Side-chain changes in a minibinder against an Alistipes acetyltransferase

A phenylalanine, set in a loop between an arginine and an aspartate, marks the binding site on this acetyltransferase from an uncultured Alistipes species. The site also takes in a short helix at the target's N-terminus. The binder is an 85-residue protein with three helices.

Target sequence: MLHALNPAVSKSATVDRKAYVGRFDCLRLGASSGLGAGFRMQNVELSIGRDVMCAEGVLILGGGHRHESLERPMRCQGSLGKTRLTIGDDVWIGARAVILAKDYAIGRGAIIGAGAVVTKAVPDYAVVAGNPAKIIKYRNR

Starting binder: DDDSIDRGDFSEYIKRYISLLSPKAKELKKIFKKIVKKYDKYDKSGSDKDFKKFIKYVEKKRPKYMALFKKYGESYDEEYDRRYR

This is the structural model for those sequences.
Amino acid sequence: MLHALNPAVSKSATVDRKAYVGRFDCLRLGASSGLGAGFRMQNVELSIGRDVMCAEGVLILGGGHRHESLERPMRCQGSLGKTRLTIGDDVWIGARAVILAKDYAIGRGAIIGAGAVVTKAVPDYAVVAGNPAKIIKYRNR
Amino acid sequence: DDDSIDRGDFSEYIKRYISLLSPKAKELKKIFKKIVKKYDKYDKSGSDKDFKKFIKYVEKKRPKYMALFKKYGESYDEEYDRRYR
């Protein structure tokens, strides 16, 4: 169904009925990739490669809010708009992981541990876990 | 129930866009309303003919609604945040 509206979502991709993608024009989703139940993306332009497994309850948050001034409430300083996130091919994102999208990439073959909070780029084949997420090993080393 | 986009059918998904789009997005709303109408006809009939008509309309209008949705995207996002946070 999403493929009909936006061909950047592959015909072979799976988006669970309980996943929330918001605006369909903010998503690219490669072949054989899946977004699990409870997935949610907000304020992000999201590009996901092929063969990605996104487990249940993953949250991808982009954007941000200005806070440089100490003389005005932060709610009065404006937003930063949408940010971008690129997720490479063959990435596995564990259940209930949180990704704070700040114009970086999750490298191909990376594994994001369940419950991890990703705050910066993840190299190819890296396995990350924890909050904030840290590299615990590489699959190819 | 307004959390039903991922539970609802395709029509509910598109109707939420219509509901949240700026009043200034008249042409985009018109396109989405017609997409809903053609999908609902297919959904009711189950016929391949109606499905093909729905797909043809979507494909014909895609360049325009993609451009318009980008144009009105910021106001859409702001209204969504106001309602659903």

All structures and binding effects described here are predicted by computation, and none is measured in the laboratory. Each variant is built on and compared with the baseline, the best design up to that point. Every change is in the binder.

The first variant combines Phe10Ile and Phe69Lys, and its predicted binding is far worse. In the starting design, Phe10 in helix 1 lies against the target's Met1 and Leu5, while Phe69 in helix 3 covers the target's Arg23, Phe24 and Asp25. The variant cannot be placed reliably on the target. Removing both rings and putting a positive charge near Arg23 could account for this, but the two changes cannot be separated.

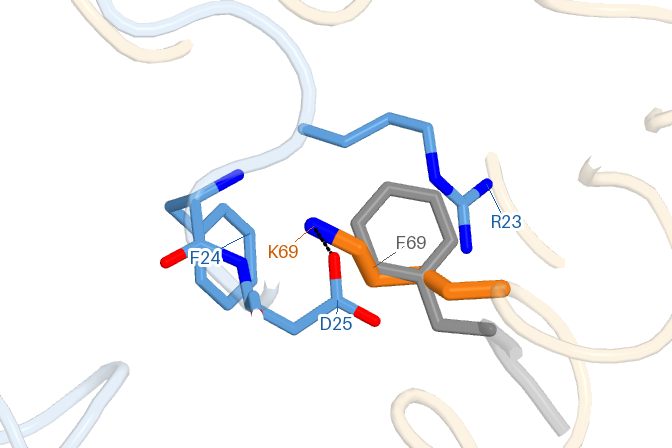
Phe69Lys beside the target's Arg23, Phe24 and Asp25, with the old side chain in gray, the new one in orange and target residues in blue. Only one of the repeated predictions is pictured each time, with dashes for its possible hydrogen bonds; the text follows the consensus of the predictions, so the two can differ.

With Ile5Val and Tyr17Arg, modelled engagement of the target is reduced. Val5, in the binder's N-terminal loop, reaches the target's Ala19. In helix 1, Tyr17 lies along target residues Gly22 to Phe24 and hydrogen bonds to the backbone at both ends, whereas the arginine contacts only Gly22. The binder shifts, and its Tyr76 and Asp77 lose their hold on the target's Arg23. A positive charge may be unwelcome so near that arginine.

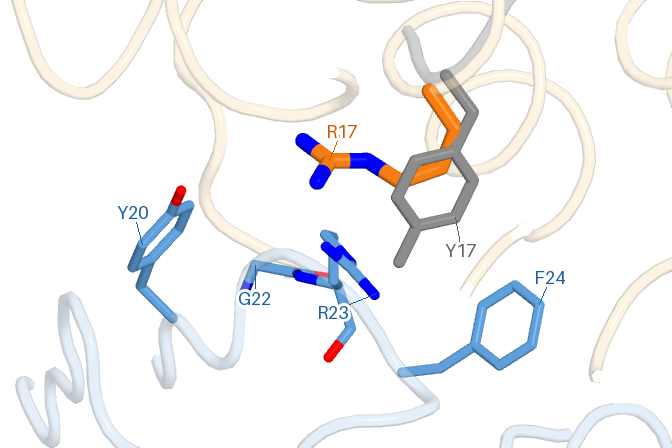
Tyr17Arg with the target's Tyr20, Gly22, Arg23 and Phe24.

Judged against the baseline, the variant with Tyr17Gln and Phe69Met has a firmer predicted hold. The neutral glutamine keeps the hydrogen bond to the backbone of the target's Gly22, and the binder's Tyr13 takes over packing and hydrogen bonding at Phe24. Met69 gives up the target's Asp25 but still covers Arg23 and Phe24. Smaller, flexible side chains may let the neighboring residues settle more closely, though neither change can be credited alone. Both enter the baseline.

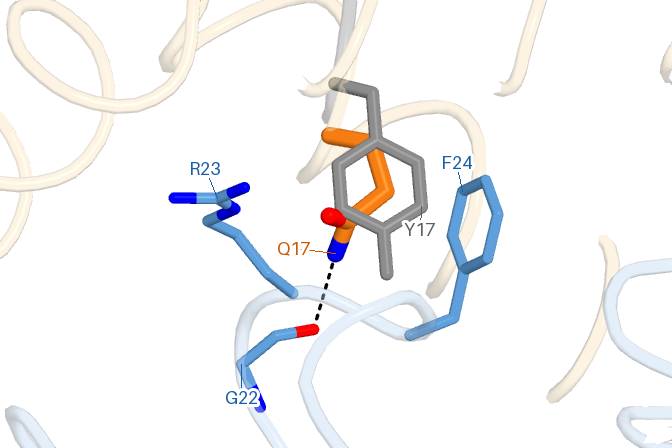
Tyr17Gln with the target's Gly22, Arg23 and Phe24.

Arg62Trp pushes predicted binding sharply downward. Arg62, in helix 3, hydrogen bonds to the backbone of the target's Ala4 and rests against Pro7. With tryptophan, no dependable binding arrangement emerges. The likely reason is that a rigid, bulky ring cannot reproduce the reach and bonding geometry of arginine at the end of the target's helix.

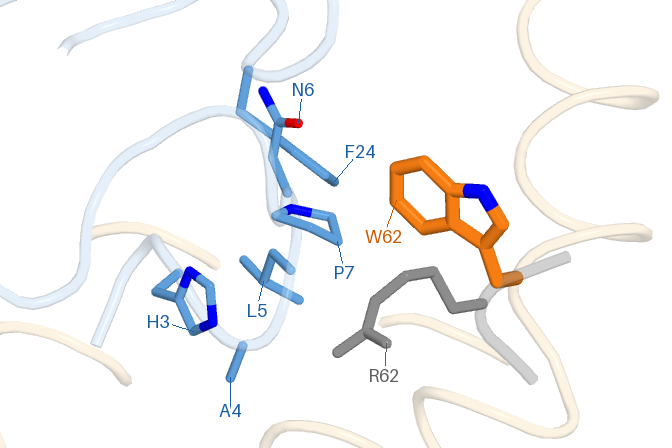
Arg62Trp with target residues His3 to Pro7 and Phe24.

Tyr65Leu shifts predicted binding unfavorably. Tyr65, in helix 3, spans the target's Leu5 and Phe24 and hydrogen bonds to the Leu5 backbone. Leucine only grazes these residues and has no polar group. The binder's Val58 gains contact with Leu5, while its Met66 loses Asp25. Leucine appears to suit this spot poorly, although the lost contacts need not be the whole cause.

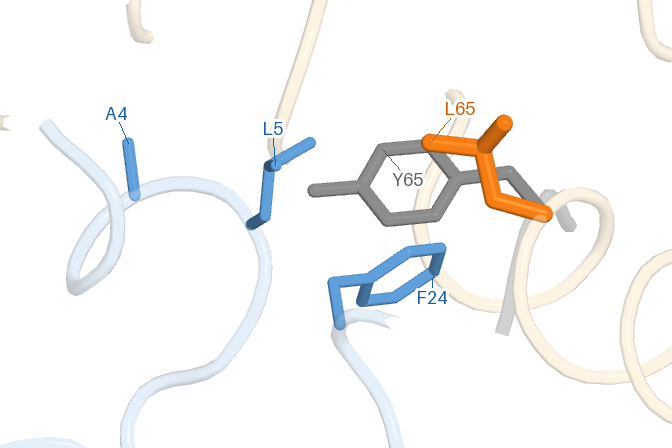
Tyr65Leu with the target's Ala4, Leu5 and Phe24.

One would expect the variant carrying Arg62Tyr and Tyr76Asp to bind much more weakly. It replaces both the arginine that bonds to the target's Ala4 and the helix 3 ring that rests on the target's Arg23, and its placement on the target is uncertain. The result agrees with a poor tolerance for rings at position 62, but Tyr76Asp may also contribute.

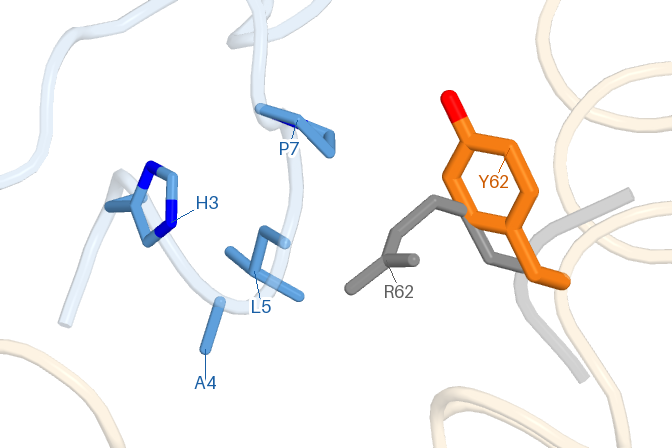
Arg62Tyr with the target's His3, Ala4, Leu5 and Pro7, with the variant laid onto the earlier design's pose.

For Asp9Glu together with Arg62Phe, the prediction is worse binding. Asp9, in helix 1, forms a salt bridge with the target's Arg17, whereas glutamate makes no lasting contact. Phe62 keeps the packing on the target's Pro7 but cannot hydrogen bond to Ala4. That missing bond is a plausible cause, since every variant with a ring at this position fares worse.

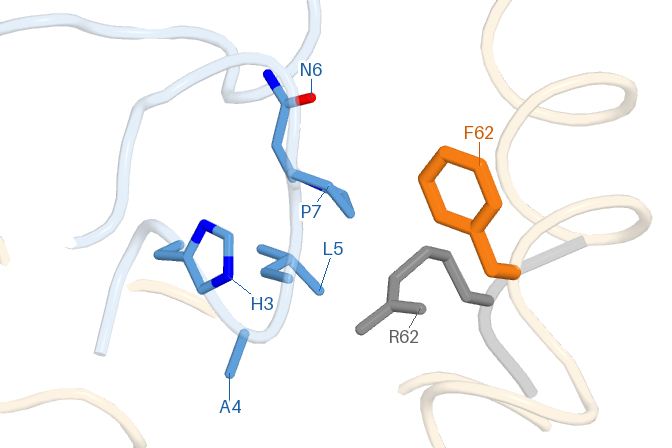
Arg62Phe with target residues His3 to Pro7.

Predicted engagement is reduced by the pair Asp3Glu and Tyr13Asn. Asp3, in the binder's loop, only brushes the target's N-terminus, and glutamate has no persistent contact. Tyr13 has more to lose: it packs against the target's Leu2, Leu5, Val21 and Phe24 and hydrogen bonds to the backbone of Gly22 and Phe24. Asparagine keeps none of this. Its short, polar side chain on a largely hydrophobic patch is the likelier cause.

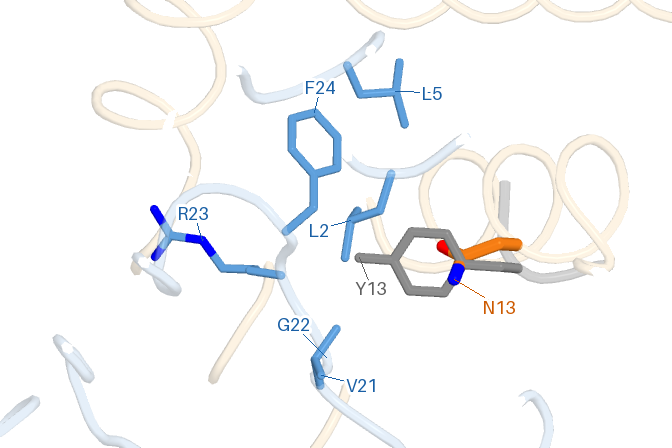
Tyr13Asn with the target's Leu2, Leu5 and Val21 to Phe24.

The variant with Asp9Gly and Asp81Asn has a firmer modelled hold than the baseline. Glycine gives up the salt bridge to the target's Arg17, so that bridge appears dispensable. Asn81, in helix 3, keeps the hydrogen bond to the target's Asn43 while shedding a charge. Elsewhere, the binder's Gln17 gains a bond to the Phe24 backbone, Met66 reaches Asn6 and Tyr80 returns to packing on Tyr20, though some other packing is lost. The gain may come from this resettling and cannot be assigned to either change. Both are carried forward.

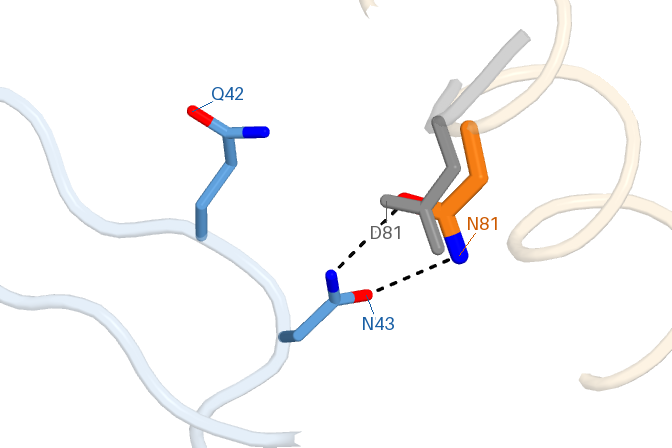
Asp81Asn with the target's Gln42 and Asn43.

Met66Phe moves predicted binding upward. Methionine at this helix 3 position touches the target's Asn6 and Phe24, and phenylalanine keeps both while extending to Asp25. The broader ring probably covers this surface more fully. The binder's N-terminal loop also forms new hydrogen bonds through its backbone to the target's Val15 and Arg17, while Tyr13 loses its bonds to Gly22 and Phe24. The benefit may therefore be partly indirect. Phe66 joins the baseline.

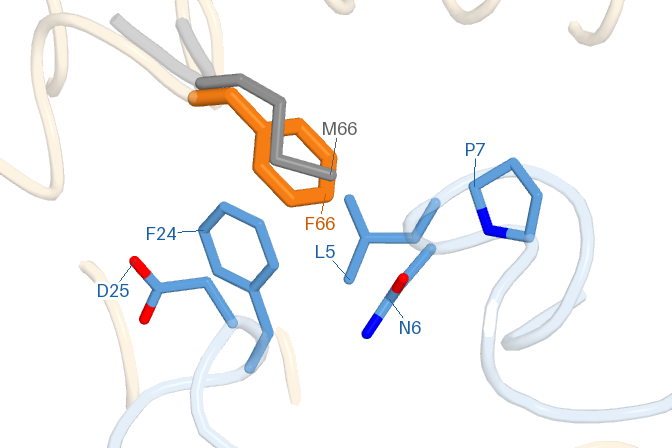
Met66Phe with the target's Leu5, Asn6, Pro7, Phe24 and Asp25.

Tyr76Phe leaves predicted binding about where it was. Removing the hydroxyl ends a hydrogen bond to the backbone of the target's Gly22, but the ring still lies on Gly22 and Arg23. The binder's Lys70 loses both a salt bridge to Asp25 and an unfavorable approach to Arg23, effects that may offset each other. The ring seems to matter more than the hydroxyl, and the baseline keeps tyrosine.

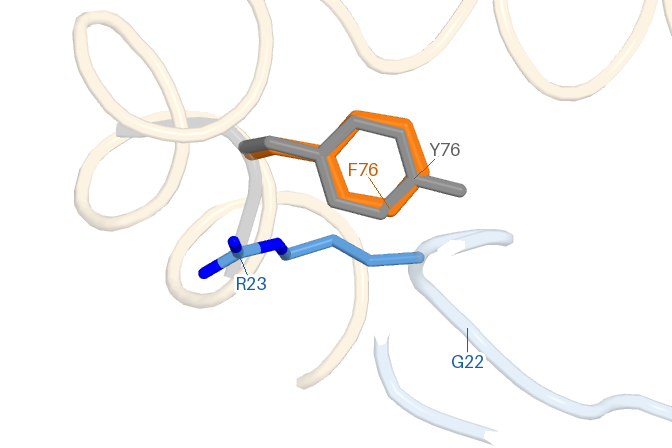
Tyr76Phe with the target's Gly22 and Arg23.

The variant with Asp2Thr and Ile14Tyr is expected to bind more weakly. The backbone of Asp2 hydrogen bonds to the target's Arg17, and threonine does not maintain that contact. Tyr14, in helix 1, packs on the target's Leu5 as isoleucine does, but the neighboring Tyr13 loses the target's Val21. The larger ring may crowd this region, though neither change is isolated.

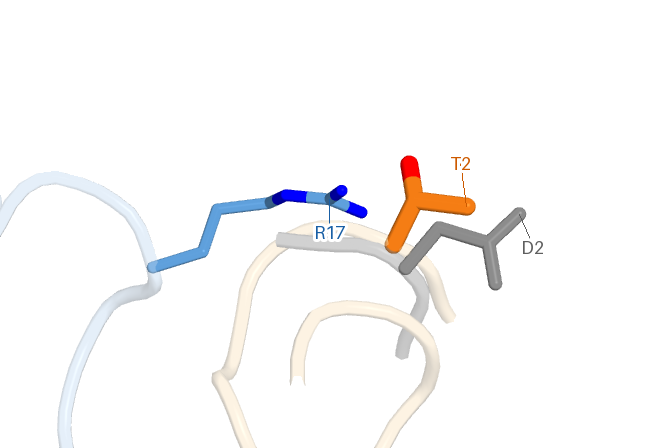
Asp2Thr with the target's Arg17.

For Glu74Arg, the likely result is worse binding. Glu74, in helix 3, sits at the fringe of the target's Arg23, and arginine makes no stable contact. The binder's distant loop also loses contacts with the target's Arg17 and Leu2. Reversing the charge may make the approach to Arg23 less favorable, but the local contacts explain little.

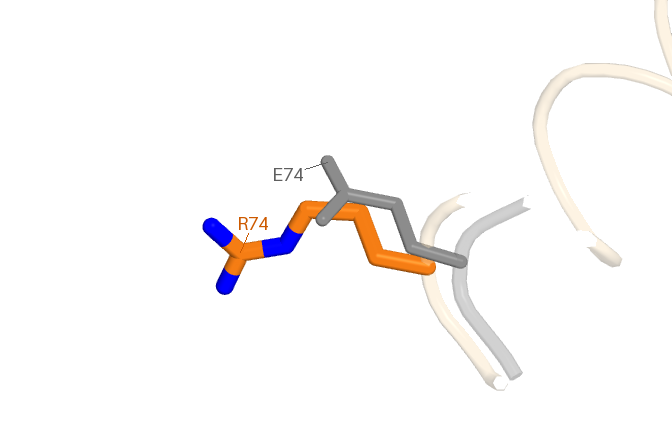
Glu74Arg, with no target residue close enough to be drawn.

With Tyr65Asn, predicted engagement is comparable to the baseline. Like leucine, asparagine hardly reaches the target's Leu5 and Phe24 and loses the backbone hydrogen bond. The binder's Phe10, Ile55 and Val58 gain packing on the target's N-terminal helix, while Ile14, Tyr42 and Phe51 lose contacts with Leu5 or Met1. Tyr65 is thus not indispensable. The contacts do not explain why asparagine is tolerated where leucine is not, and the two are tested on different baselines. Tyrosine is retained.

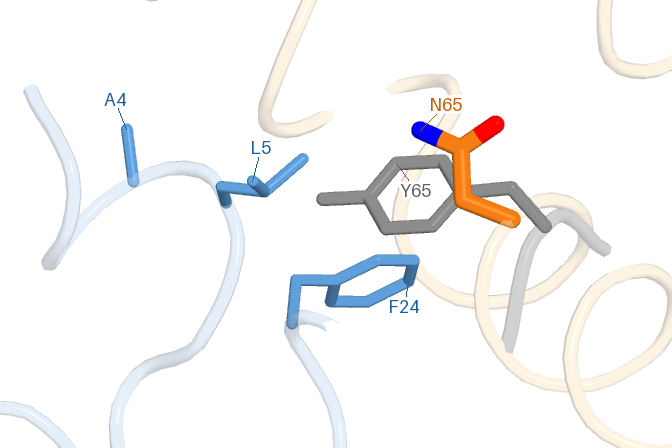
Tyr65Asn with the target's Ala4, Leu5 and Phe24.

The variant with Asp2Ile and Pro63Asp has a predicted hold that is neither firmer nor looser. Ile2 loses the backbone bond to the target's Arg17, and position 63 in helix 3 has no regular target contact with either residue. The binder's Phe10 and Tyr13 regain packing on Leu5 and Phe24, respectively. The bond at position 2 appears expendable, which points tentatively to Ile14Tyr as the cause of the earlier decline. Neither change is kept.

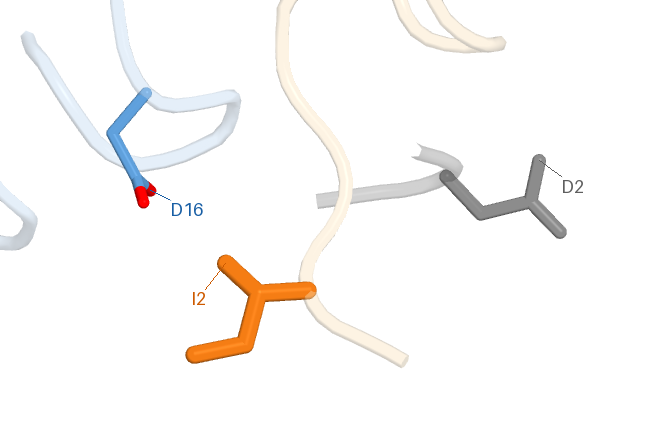
Asp2Ile with the target's Asp16, with the old binder laid onto the new pose.

Gly73Asn with Tyr80Thr drives predicted binding downward. Asn73, in helix 3, adds packing on the target's Arg23. Further along that helix, Tyr80 hydrogen bonds to the backbone of the target's Tyr20 and Met41 and packs on Gly22 and Gln42, and the short threonine retains none of this. The binder shifts, and its loop loses hydrogen bonds to the target's Arg17. Loss of the tyrosine is a plausible cause, though added bulk at position 73 could also displace the helix.

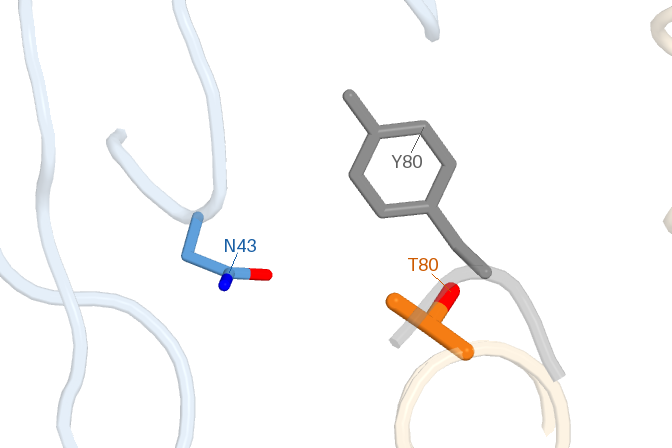
Tyr80Thr with the target's Asn43, with the old binder laid onto the new pose.

The best design overall carries Asp9Gly, Tyr17Gln, Met66Phe, Phe69Met and Asp81Asn. Its predicted binding is far better than that of the starting design, and its interface is modelled with confidence.

Final binder: DDDSIDRGGFSEYIKRQISLLSPKAKELKKIFKKIVKKYDKYDKSGSDKDFKKFIKYVEKKRPKYFALMKKYGESYDEEYNRRYR

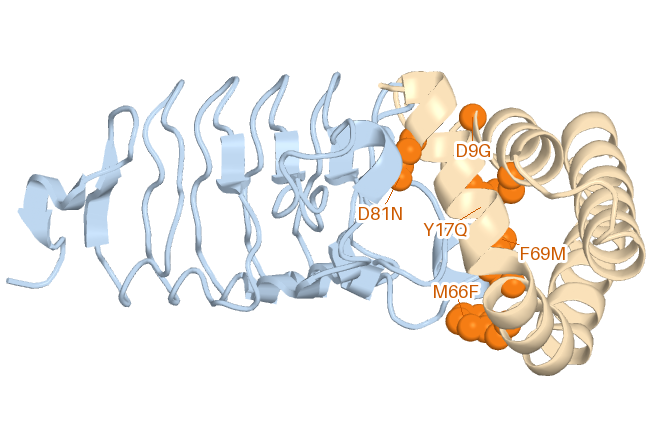
The final complex, with the target in pale blue, the binder in pale orange and the side chains that differ from the start as orange spheres.

The predictions favor a binder that covers the target's N-terminal helix and Phe24 with hydrophobic side chains and bonds to the backbone nearby. Phenylalanine at 66 and arginine at 62 have the most direct support, since each is tested by a single change. Paired changes favor a neutral glutamine at 17 with methionine at 69, glycine at 9 with asparagine at 81, and keeping Phe10, Tyr13, Ile14 and Tyr80. Around the target's Arg23, the favored arrangement is a tyrosine or phenylalanine ring at 76, with Asp77 supplying a salt bridge. Position 65 accepts tyrosine or asparagine, while positions 2 and 63 appear permissive. The predictions disfavor aromatic rings at 62, leucine at 65, short polar replacements for Tyr13 or Tyr80, and new positive charges at 17, 69 or 74, near the target's Arg23.